# Side-chain swaps in an antibody Fv against a Clostridium DUF2922 protein

The target was a DUF2922 domain-containing protein from Clostridium.

Target sequence: MQKSLKLVFLDNKGDKQSIIIPEVKEDITSAEIRNLADVILQNNVFGDEIRSLVKTVEAALTSKDVTTIVF

Starting Fv, numbered sequentially along each chain: VH: QVQLVQSGAEVKKPGASVKVSCRASGYPIRVYYTHWVRQAPGQGLEWMGWSIHLFGRTNYTQKFQGRVTLTTDTSINTAYMELSRLRPDDTAVYYCARSTLITSGPPFFRPWGQGTLVTVSS VL: QSVLTQPPSASGSPGQSVTISCTGTSNDVEDLDSVSWYQHHPGKAPKLMIYEVSKRPSGVPDRFSGSKSGNTASLTVSGLQAEDEADYYCNSDGSNMRIVFGGGTKLTVL

Here is the predicted structure of the unmutated complex.
């Protein structure tokens, strides 16, 4: 089962910004997710210097399970 | 100001490998996508793949699976593209380019490296 | 197979406007809301001219503009100058965070 992690941040202009990691390990912990979010916040991950991320608003894990029905 | 500087031109024989470096200045390479794009003579831009050190992930087009290896050395802020089992039609200018982690907007590439000419001939 | 189709060439005289199209042709390209445009002079690095359909990065003259209608994105170069003679590529993301470039358009200034 493939899990994706979505992290949502608030930037310095009040907008929400998302980062999606499409494949994360199945047993990823809340501590690992929090640490990843902290690494992102501690680094300038925008390409311009006008925006910066200021805090984490949300973290969500999504599982997708696809069953193909053949006719 | 942010910049990508690539290694110099290379001449290789068929069957050899080439490893092109791409050193980032002004930003930490580990937290950005690094893309590799090539242009063969008379052809358009061809996306080869990306790597992202922070997530430990790479992605390639099917065309290059088995021949391309993308790596990052964060201690010298440098990404590498290695292409093995070279053929004459691998002759191209190879570019690296950066995109951000942000996925709530579409990706775009800025900056680009200056390009590395790889010539494959006997 | 390219999923983004561009005309192979375009031309205009100095001072005129030229529009270059970029049309999505497969299900792997959901929408052209992600289109960016790159100018490529031979021997130089490609340069980002337009991102997110219509946004101009700093340092790009306002005579470069982008738009879309349906499944076709357009780059318009107004007030055409000799230095605008280059190859122009549209670019979009595909499925699984893969990248798609159009085939390129050679713009000639007459």
């Amino acid at each position: 089962m493939q899990k994706s992690l979505k992290l949502v941040f608030l930037d310095n202009k009040g907008d929400k910004q998302s980062i999606i990691i499409p494949e994360v390990k199945e047993d990823i912990t809340s501590a690992e997710i929090r640490n990843l979010a902290d690494v992102i916040l501690q680094n300038n991950v925008f390409g311009d210097e006008i925006r910066s991320l200021v805090k984490t608003v949300e973290a969500a894990l999504t599982s997708k399970d696809v069953t193909t029905i053949v006719f | 100001q942010v910049q990508l500087v690539q290694s110099g031109a290379e001449v290789k024989k068929p069957g050899a490998s080439v490893k092109v470096s791409c050193r980032a200045s002004g930003y930490p390479i580990r937290v950005y996508y690094t893309h590799w794009v090539r242009q063969a003579p008379g052809q358009g831009l061809e996306w080869m793949g990306w790597s992202i050190h922070l997530f430990g992930r790479t992605n390639y087009t099917q065309k290059f699976q088995g021949r391309v290896t993308l790596t990052t050395d964060t201690s010298i802020n440098t990404a590498y593209m290695e292409l093995s089992r070279l053929r004459p039609d691998d002759t191209a200018v190879y570019y690296c380019a950066r995109s951000t982690l942000i996925t709530s907007g579409p990706p775009f590439f800025r900056p680009w490296g200056q390009g590395t000419l790889v010539t494959v001939s006997s | 197979q390219s999923v983004l189709t561009q005309p192979p060439s375009a031309s205009g005289s100095p001072g005129q406007s030229v529009t270059i199209s970029c049309t999505g042709t497969s299900n792997d390209v959901e929408d052209l809301d992600s289109v960016s445009w790159y100018q490529h002079h031979p021997g130089k690095a490609p340069k980002l001219m337009i991102y997110e359909v219509s946004k101009r990065p700093s340092g790009v003259p306002d005579r470069f503009s982008g738009s879309k209608s349906g499944n076709t994105a357009s780059l318009t170069v107004s007030g055409l100058q000799a230095e605008d003679e280059a190859d122009y590529y549209c670019n979009s993301d595909g499925s699984n965070m893969r990248i798609v470039f159009g085939g390129g358009t050679k713009l000639t200034v007459l």

All structures here were computed, and the effect of each swap was judged from the predicted interface rather than measured.

## Trial 1: heavy F55I and S104A

Heavy F55, in CDR-H2, rested against target I19, I21 and L36. Heavy S104, in CDR-H3, hydrogen-bonded to target Q17 and the backbone of S18. The variant ranked far worse, and the starting Fv remained the working design. No reliable pose emerged. Losing the aromatic ring, the serine hydroxyl or both could have been responsible.

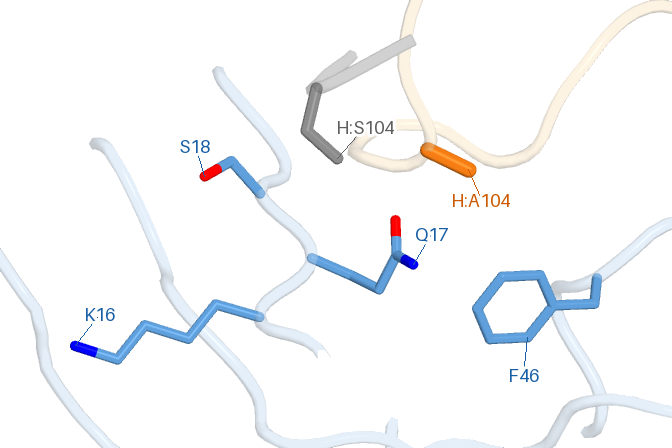
Heavy S104A laid onto the earlier pose near target Q17 and S18, with the old side chain gray, the new one orange and target residues blue. Each close-up shows one of several predicted models, with close polar atoms joined by dashes; the text follows the consensus of the predictions, so the two can differ.

## Trial 2: heavy Y32R

Heavy Y32, in CDR-H1, lay along the target's N44–F46 loop and hydrogen-bonded to its backbone. Arginine was predicted to be strongly deleterious and was dropped. The complex could not be modelled with confidence. Arginine can donate hydrogen bonds, but its flexible, charged chain was probably a poor substitute for a flat ring against target V45 and F46.

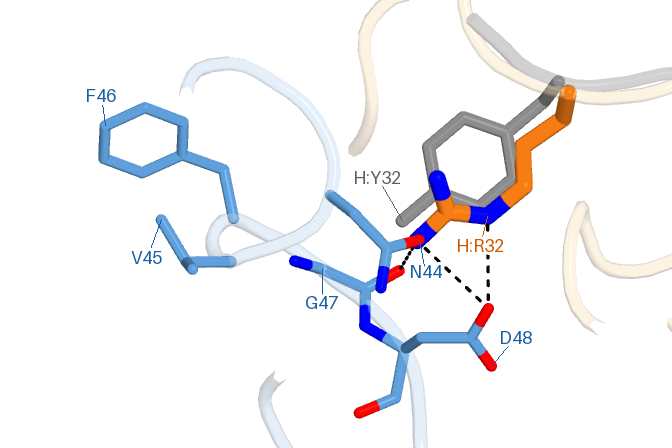
Heavy Y32R beside target N44, V45, F46 and G47.

## Trial 3: heavy I102V and S104H

In CDR-H3, heavy I102 nestled among target Q17, I19, F46 and L53, while heavy S104 bonded to Q17 and S18. This pair ranked far worse and was discarded. With no trustworthy pose, the shorter valine and the bulkier histidine both remained possible causes.

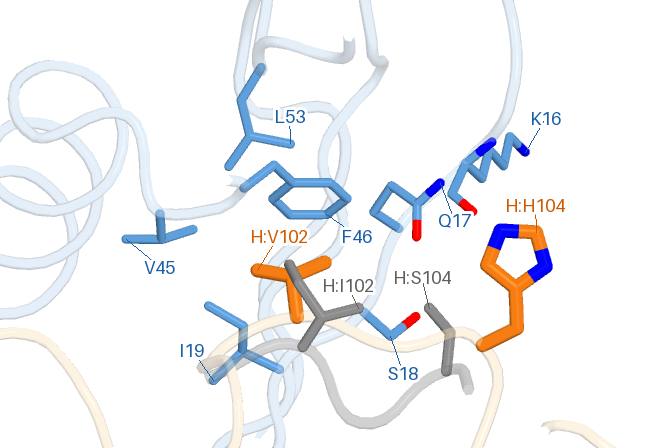
Heavy I102V and S104H with target Q17, S18, I19, F46 and L53.

## Trial 4: heavy I52V and T100S

Heavy I52, in CDR-H2, had no steady contact with the target, and heavy T100, in CDR-H3, leaned on target F46. Together the swaps ranked better, and both entered the working design.

Heavy V52 still made no steady contact. Heavy S100 stayed against F46 and added hydrogen bonds to the backbone of target V45 and F46. Nearby, heavy L101 reached target I40, and heavy I102 reached V45. Shedding threonine's methyl group may have let the loop settle closer, although an indirect contribution from V52 could not be excluded.

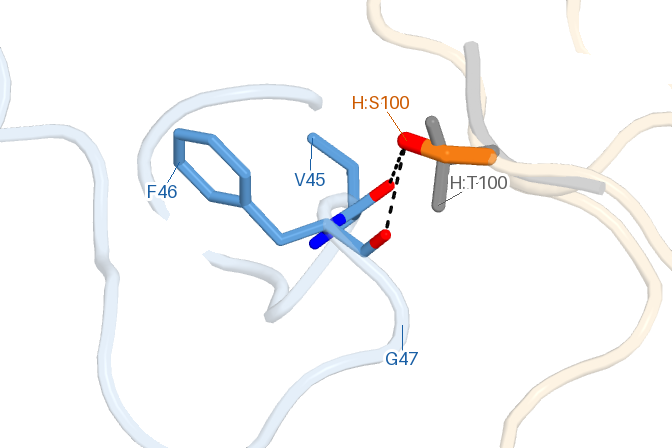
Heavy T100S next to target V45, F46 and G47.

## Trial 5: light D93I

Light D93, in CDR-L3, had no lasting contact with the target. The swap was predicted to be neutral and was not kept. Isoleucine did not engage the target either, which probably explained why removing a charge mattered so little.

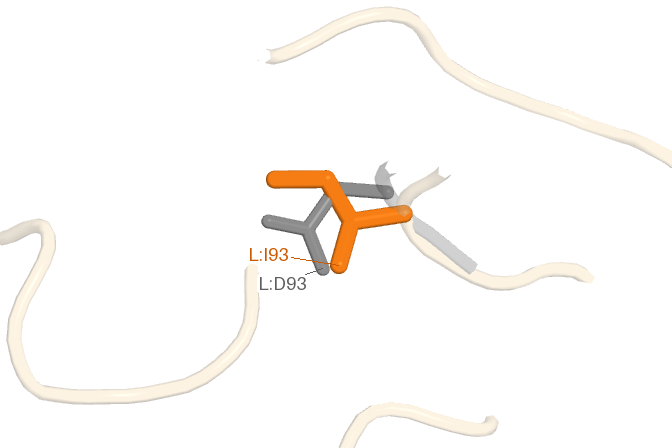
Light D93I, with no target residue close enough to draw.

## Trial 6: heavy G105L

Heavy G105, in CDR-H3, had no side chain and no steady target contact. Leucine was predicted to be beneficial and joined the working design. It lay against target Q17 and F46, while light M97 lost its contact with target P22. Covering more of the F46 ring with a nonpolar side chain apparently outweighed that loss.

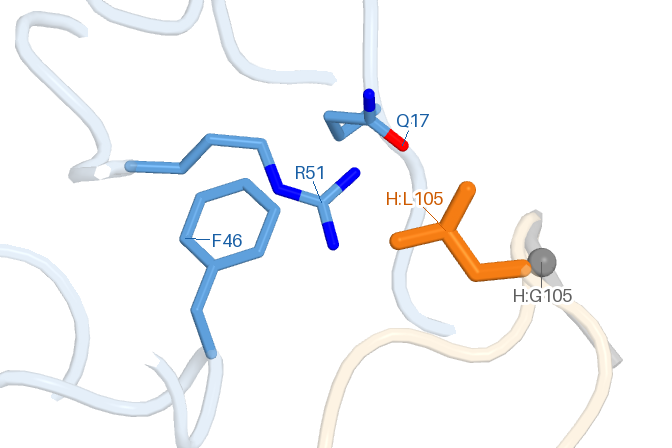
Heavy G105L near target Q17, F46 and R51.

## Trial 7: heavy P28N

Heavy P28, in CDR-H1, only grazed target N43. The variant ranked about level with the working design, so proline stayed. Asparagine did form a hydrogen bond to N43, but such a bond at the rim may gain little over those both partners can make with water.

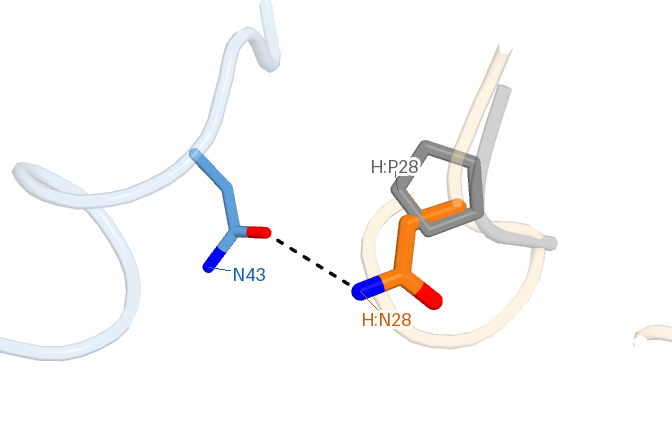
Heavy P28N beside target N43.

## Trial 8: heavy L101G

Heavy L101, in CDR-H3, sat against target I19, I40 and V45 and shared a backbone hydrogen bond with V45. Glycine ranked far worse and was rejected. The prediction gave no dependable pose. Removing the side chain presumably left a hydrophobic patch uncovered and made the loop more flexible.

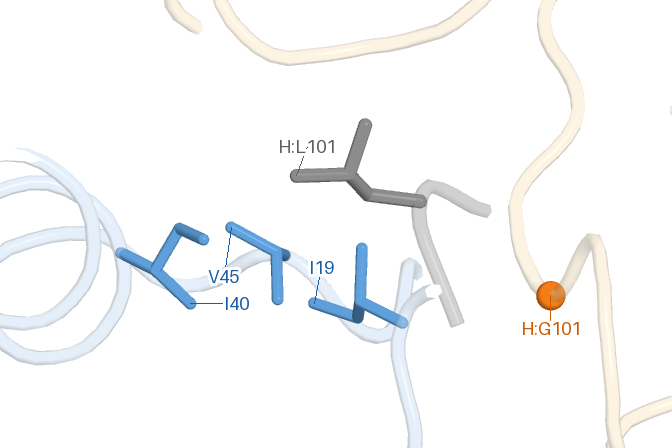
Heavy L101G laid onto the earlier pose, with target I19, I40 and V45.

## Trial 9: heavy L101F and R110K

Heavy L101 occupied the patch formed by target I19, I40 and V45, while heavy R110, later in CDR-H3, just brushed target G47 and D48. The combination was predicted to be strongly deleterious, and neither swap was retained.

Phenylalanine preserved leucine's contacts, including the backbone bond. Heavy K110 had no steady contact, and light K55 now lay near target R51, a like charge. Repulsion or crowding by the ring may have contributed, but the contacts did not single out a cause.

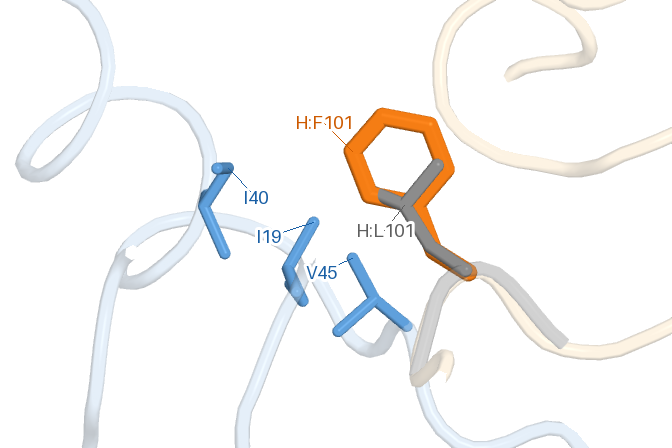
Heavy L101F against target I19, I40 and V45.

## Trial 10: heavy I102G and R110V

Heavy I102 touched target Q17, I19, V45, F46 and L53, whereas heavy R110 only skimmed G47 and D48. The working design stood, as this variant ranked far worse. Its placement on the target was uncertain. Emptying the site around I102 seemed the likelier cause, though the two swaps were not separated.

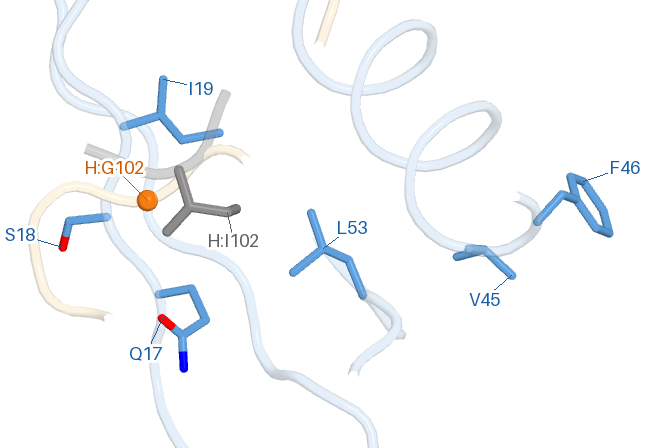
Heavy I102G with target Q17, I19, V45, F46 and L53.

## Trial 11: heavy L54W

Heavy L54, in CDR-H2, met the target's helix at L36 and I40. Tryptophan ranked far worse and was set aside. It added contacts with target I21 and V39, but heavy F55 lost target L36 and heavy L101 lost target I40. The large indole probably gained its reach by displacing well-placed neighbors.

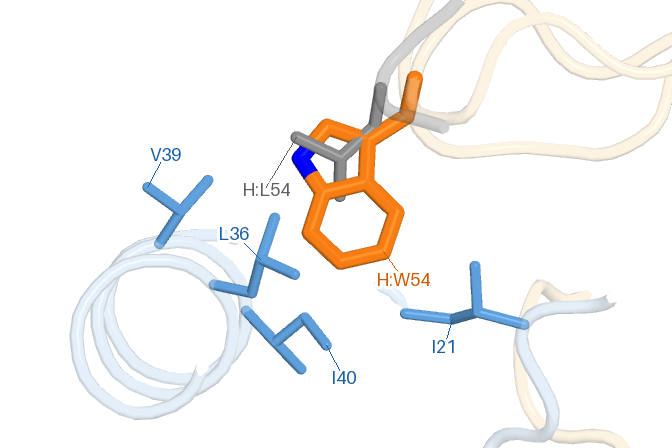
Heavy L54W among target I21, L36, V39 and I40.

## Trial 12: heavy L105Y

Heavy L105 covered target Q17 and F46. Tyrosine was predicted to be deleterious, so leucine remained. The ring kept both contacts, and the new residue also hydrogen-bonded to target R51. The contacts therefore did not explain the decline, though a rigid ring may have fitted less comfortably than an aliphatic chain.

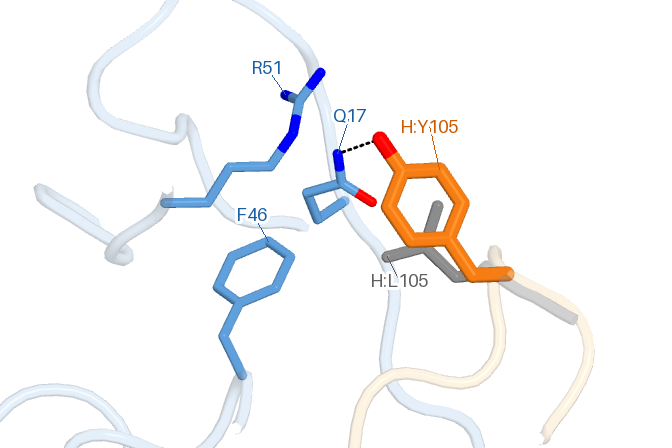
Heavy L105Y near target Q17, F46 and R51.

## Trial 13: heavy I102H

Heavy I102 filled the largely nonpolar site lined by target I19, V45, F46 and L53, with Q17 alongside. Histidine ranked far worse and was not carried forward. No convincing pose was found. This swap, made alone, suggested that the site needed isoleucine's shape and hydrophobicity, neither of which a flat, polar imidazole supplied.

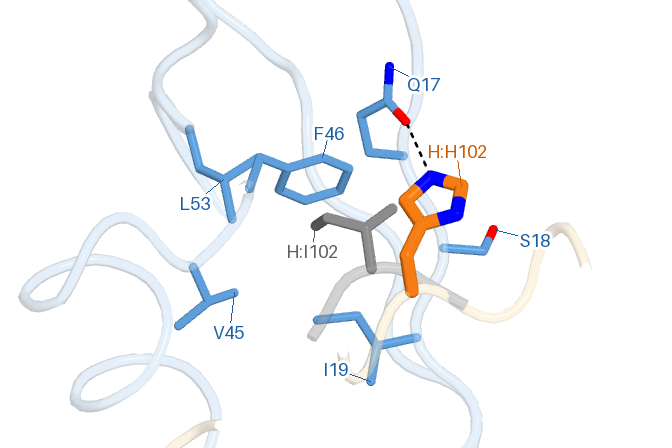
Heavy I102H with target Q17, I19, V45, F46 and L53.

## Trial 14: heavy R57L

Heavy R57, in CDR-H2, lay against target E23 and formed a salt bridge with it. Leucine ranked better and became part of the working design. It gave up the salt bridge but contacted both target P22 and E23. A compact side chain may have suited this loop better than a long one, and an exposed ion pair often contributes little because water competes for both charges.

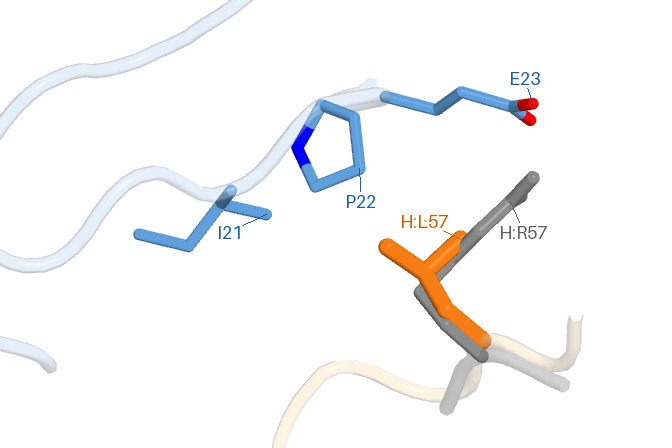
Heavy R57L beside target I21, P22 and E23.

## Trial 15: heavy L57K and T103Q

Heavy L57 rested on target P22 and E23. Heavy T103, in CDR-H3, ran along a target strand, hydrogen-bonding to the backbone of S18 and I20. The pair was predicted to be deleterious, and both swaps were dropped.

Lysine restored the salt bridge and bonded to the backbone of P22 and E23. Glutamine kept backbone pairing with S18 and a bond to I20, and it leaned on target I19 and I20, but it lost threonine's additional bond to S18. That loss or the return of a long, charged residue at heavy 57 could have been the cause.

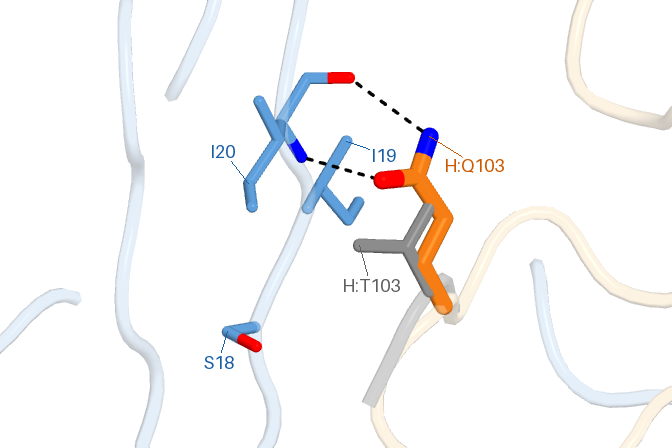
Heavy T103Q along target S18, I19 and I20.

## Trial 16: heavy L57N

The swap replaced heavy L57, which contacted target P22 and E23. It was predicted to be neutral, and the working design kept leucine. Asparagine touched E23 and hydrogen-bonded to its backbone, while light M97 took up contact with P22. The tie suggested that modest size and lack of charge mattered more here than hydrophobicity.

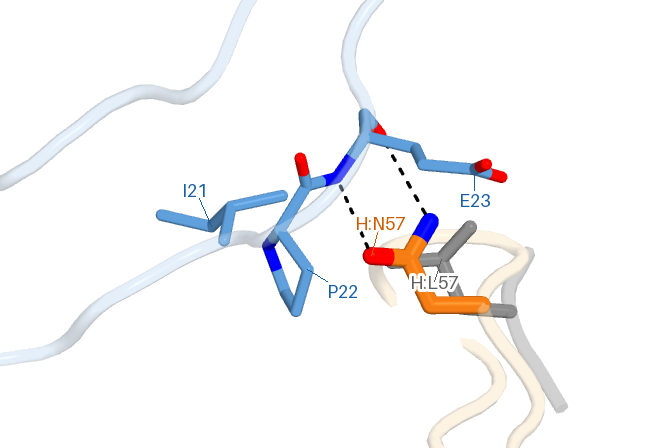
Heavy L57N beside target I21, P22 and E23.

## Trial 17: heavy L105K

Heavy L105 spanned target Q17 and F46. Lysine ranked about the same and was not adopted. It lay against F46 and R51, despite sharing the latter's positive charge. Its methylene chain probably stood in for leucine on F46, with its flexibility limiting the repulsion.

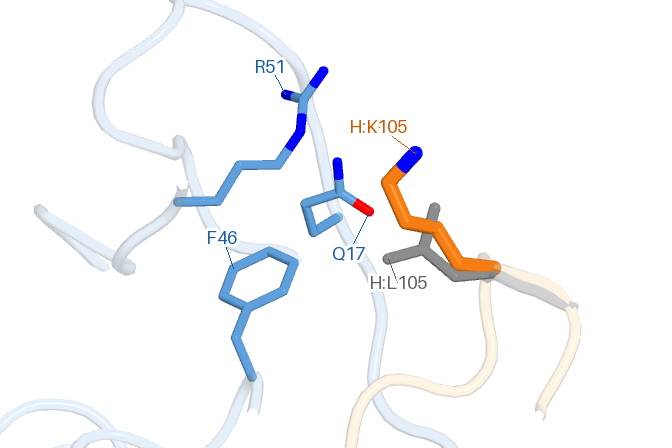
Heavy L105K near target Q17, F46 and R51.

## Trial 18: heavy L105W

Tryptophan took the place of heavy L105, the residue against target Q17 and F46. The variant ranked far worse, leaving the working design unchanged.

Tryptophan made no steady target contact. Heavy V31 and Y32 both lost target V45, and Y32 also lost its bond to the backbone of target N44. Heavy F55 gained target I40 and light M97 gained target P22. These scattered changes suggested that the indole was too bulky for the site and shifted the whole pose.

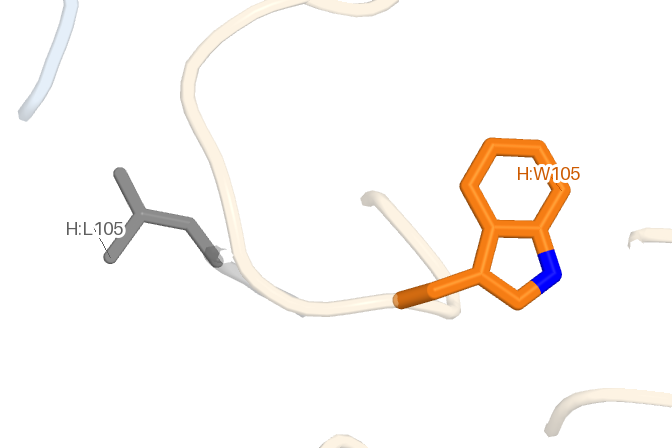
Heavy L105W, with the old binder laid onto the new pose and no target residue close enough to draw.

## The final design

The best design overall came from trial 14 and carried heavy I52V, T100S, R57L and G105L. It ranked far better than the starting Fv, and its interface was predicted with confidence.

Final sequence: VH: QVQLVQSGAEVKKPGASVKVSCRASGYPIRVYYTHWVRQAPGQGLEWMGWSVHLFGLTNYTQKFQGRVTLTTDTSINTAYMELSRLRPDDTAVYYCARSSLITSLPPFFRPWGQGTLVTVSS VL: QSVLTQPPSASGSPGQSVTISCTGTSNDVEDLDSVSWYQHHPGKAPKLMIYEVSKRPSGVPDRFSGSKSGNTASLTVSGLQAEDEADYYCNSDGSNMRIVFGGGTKLTVL

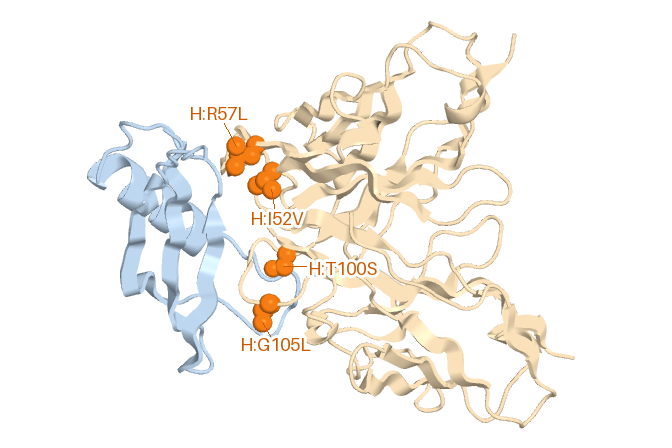
The whole final complex, with the target pale blue, the binder pale orange and side chains that differ from the start as orange spheres.

## What the predictions favored

The modelled interface centered on heavy CDR-H3. The predictions favored aliphatic side chains at heavy 101 and 102, with leucine against target I19 and V45 and isoleucine reaching F46 and L53. Small hydroxyl residues flanked them: heavy S100, introduced together with V52, bonded to the backbone of target V45 and F46, while heavy T103 and S104 paired with the strand at S18. Heavy 105 did best with a nonaromatic chain on target F46, either leucine or lysine.

Around this core, the favored design kept heavy Y32 on the target's N44–G47 loop, and heavy L54 and F55 on the hydrophobic surface near target L36. Heavy 57 preferred a compact, uncharged residue to arginine, despite the neighboring target E23. The light chain made little contact.

The predictions argued against glycine at heavy 101, histidine at 102, arginine at 32, tryptophan at 54 and large rings at 105. Extra hydrogen bonds or salt bridges at the rim did not reliably improve the ranking, and a close fit to the target's nonpolar surface and exposed backbone appeared to matter more.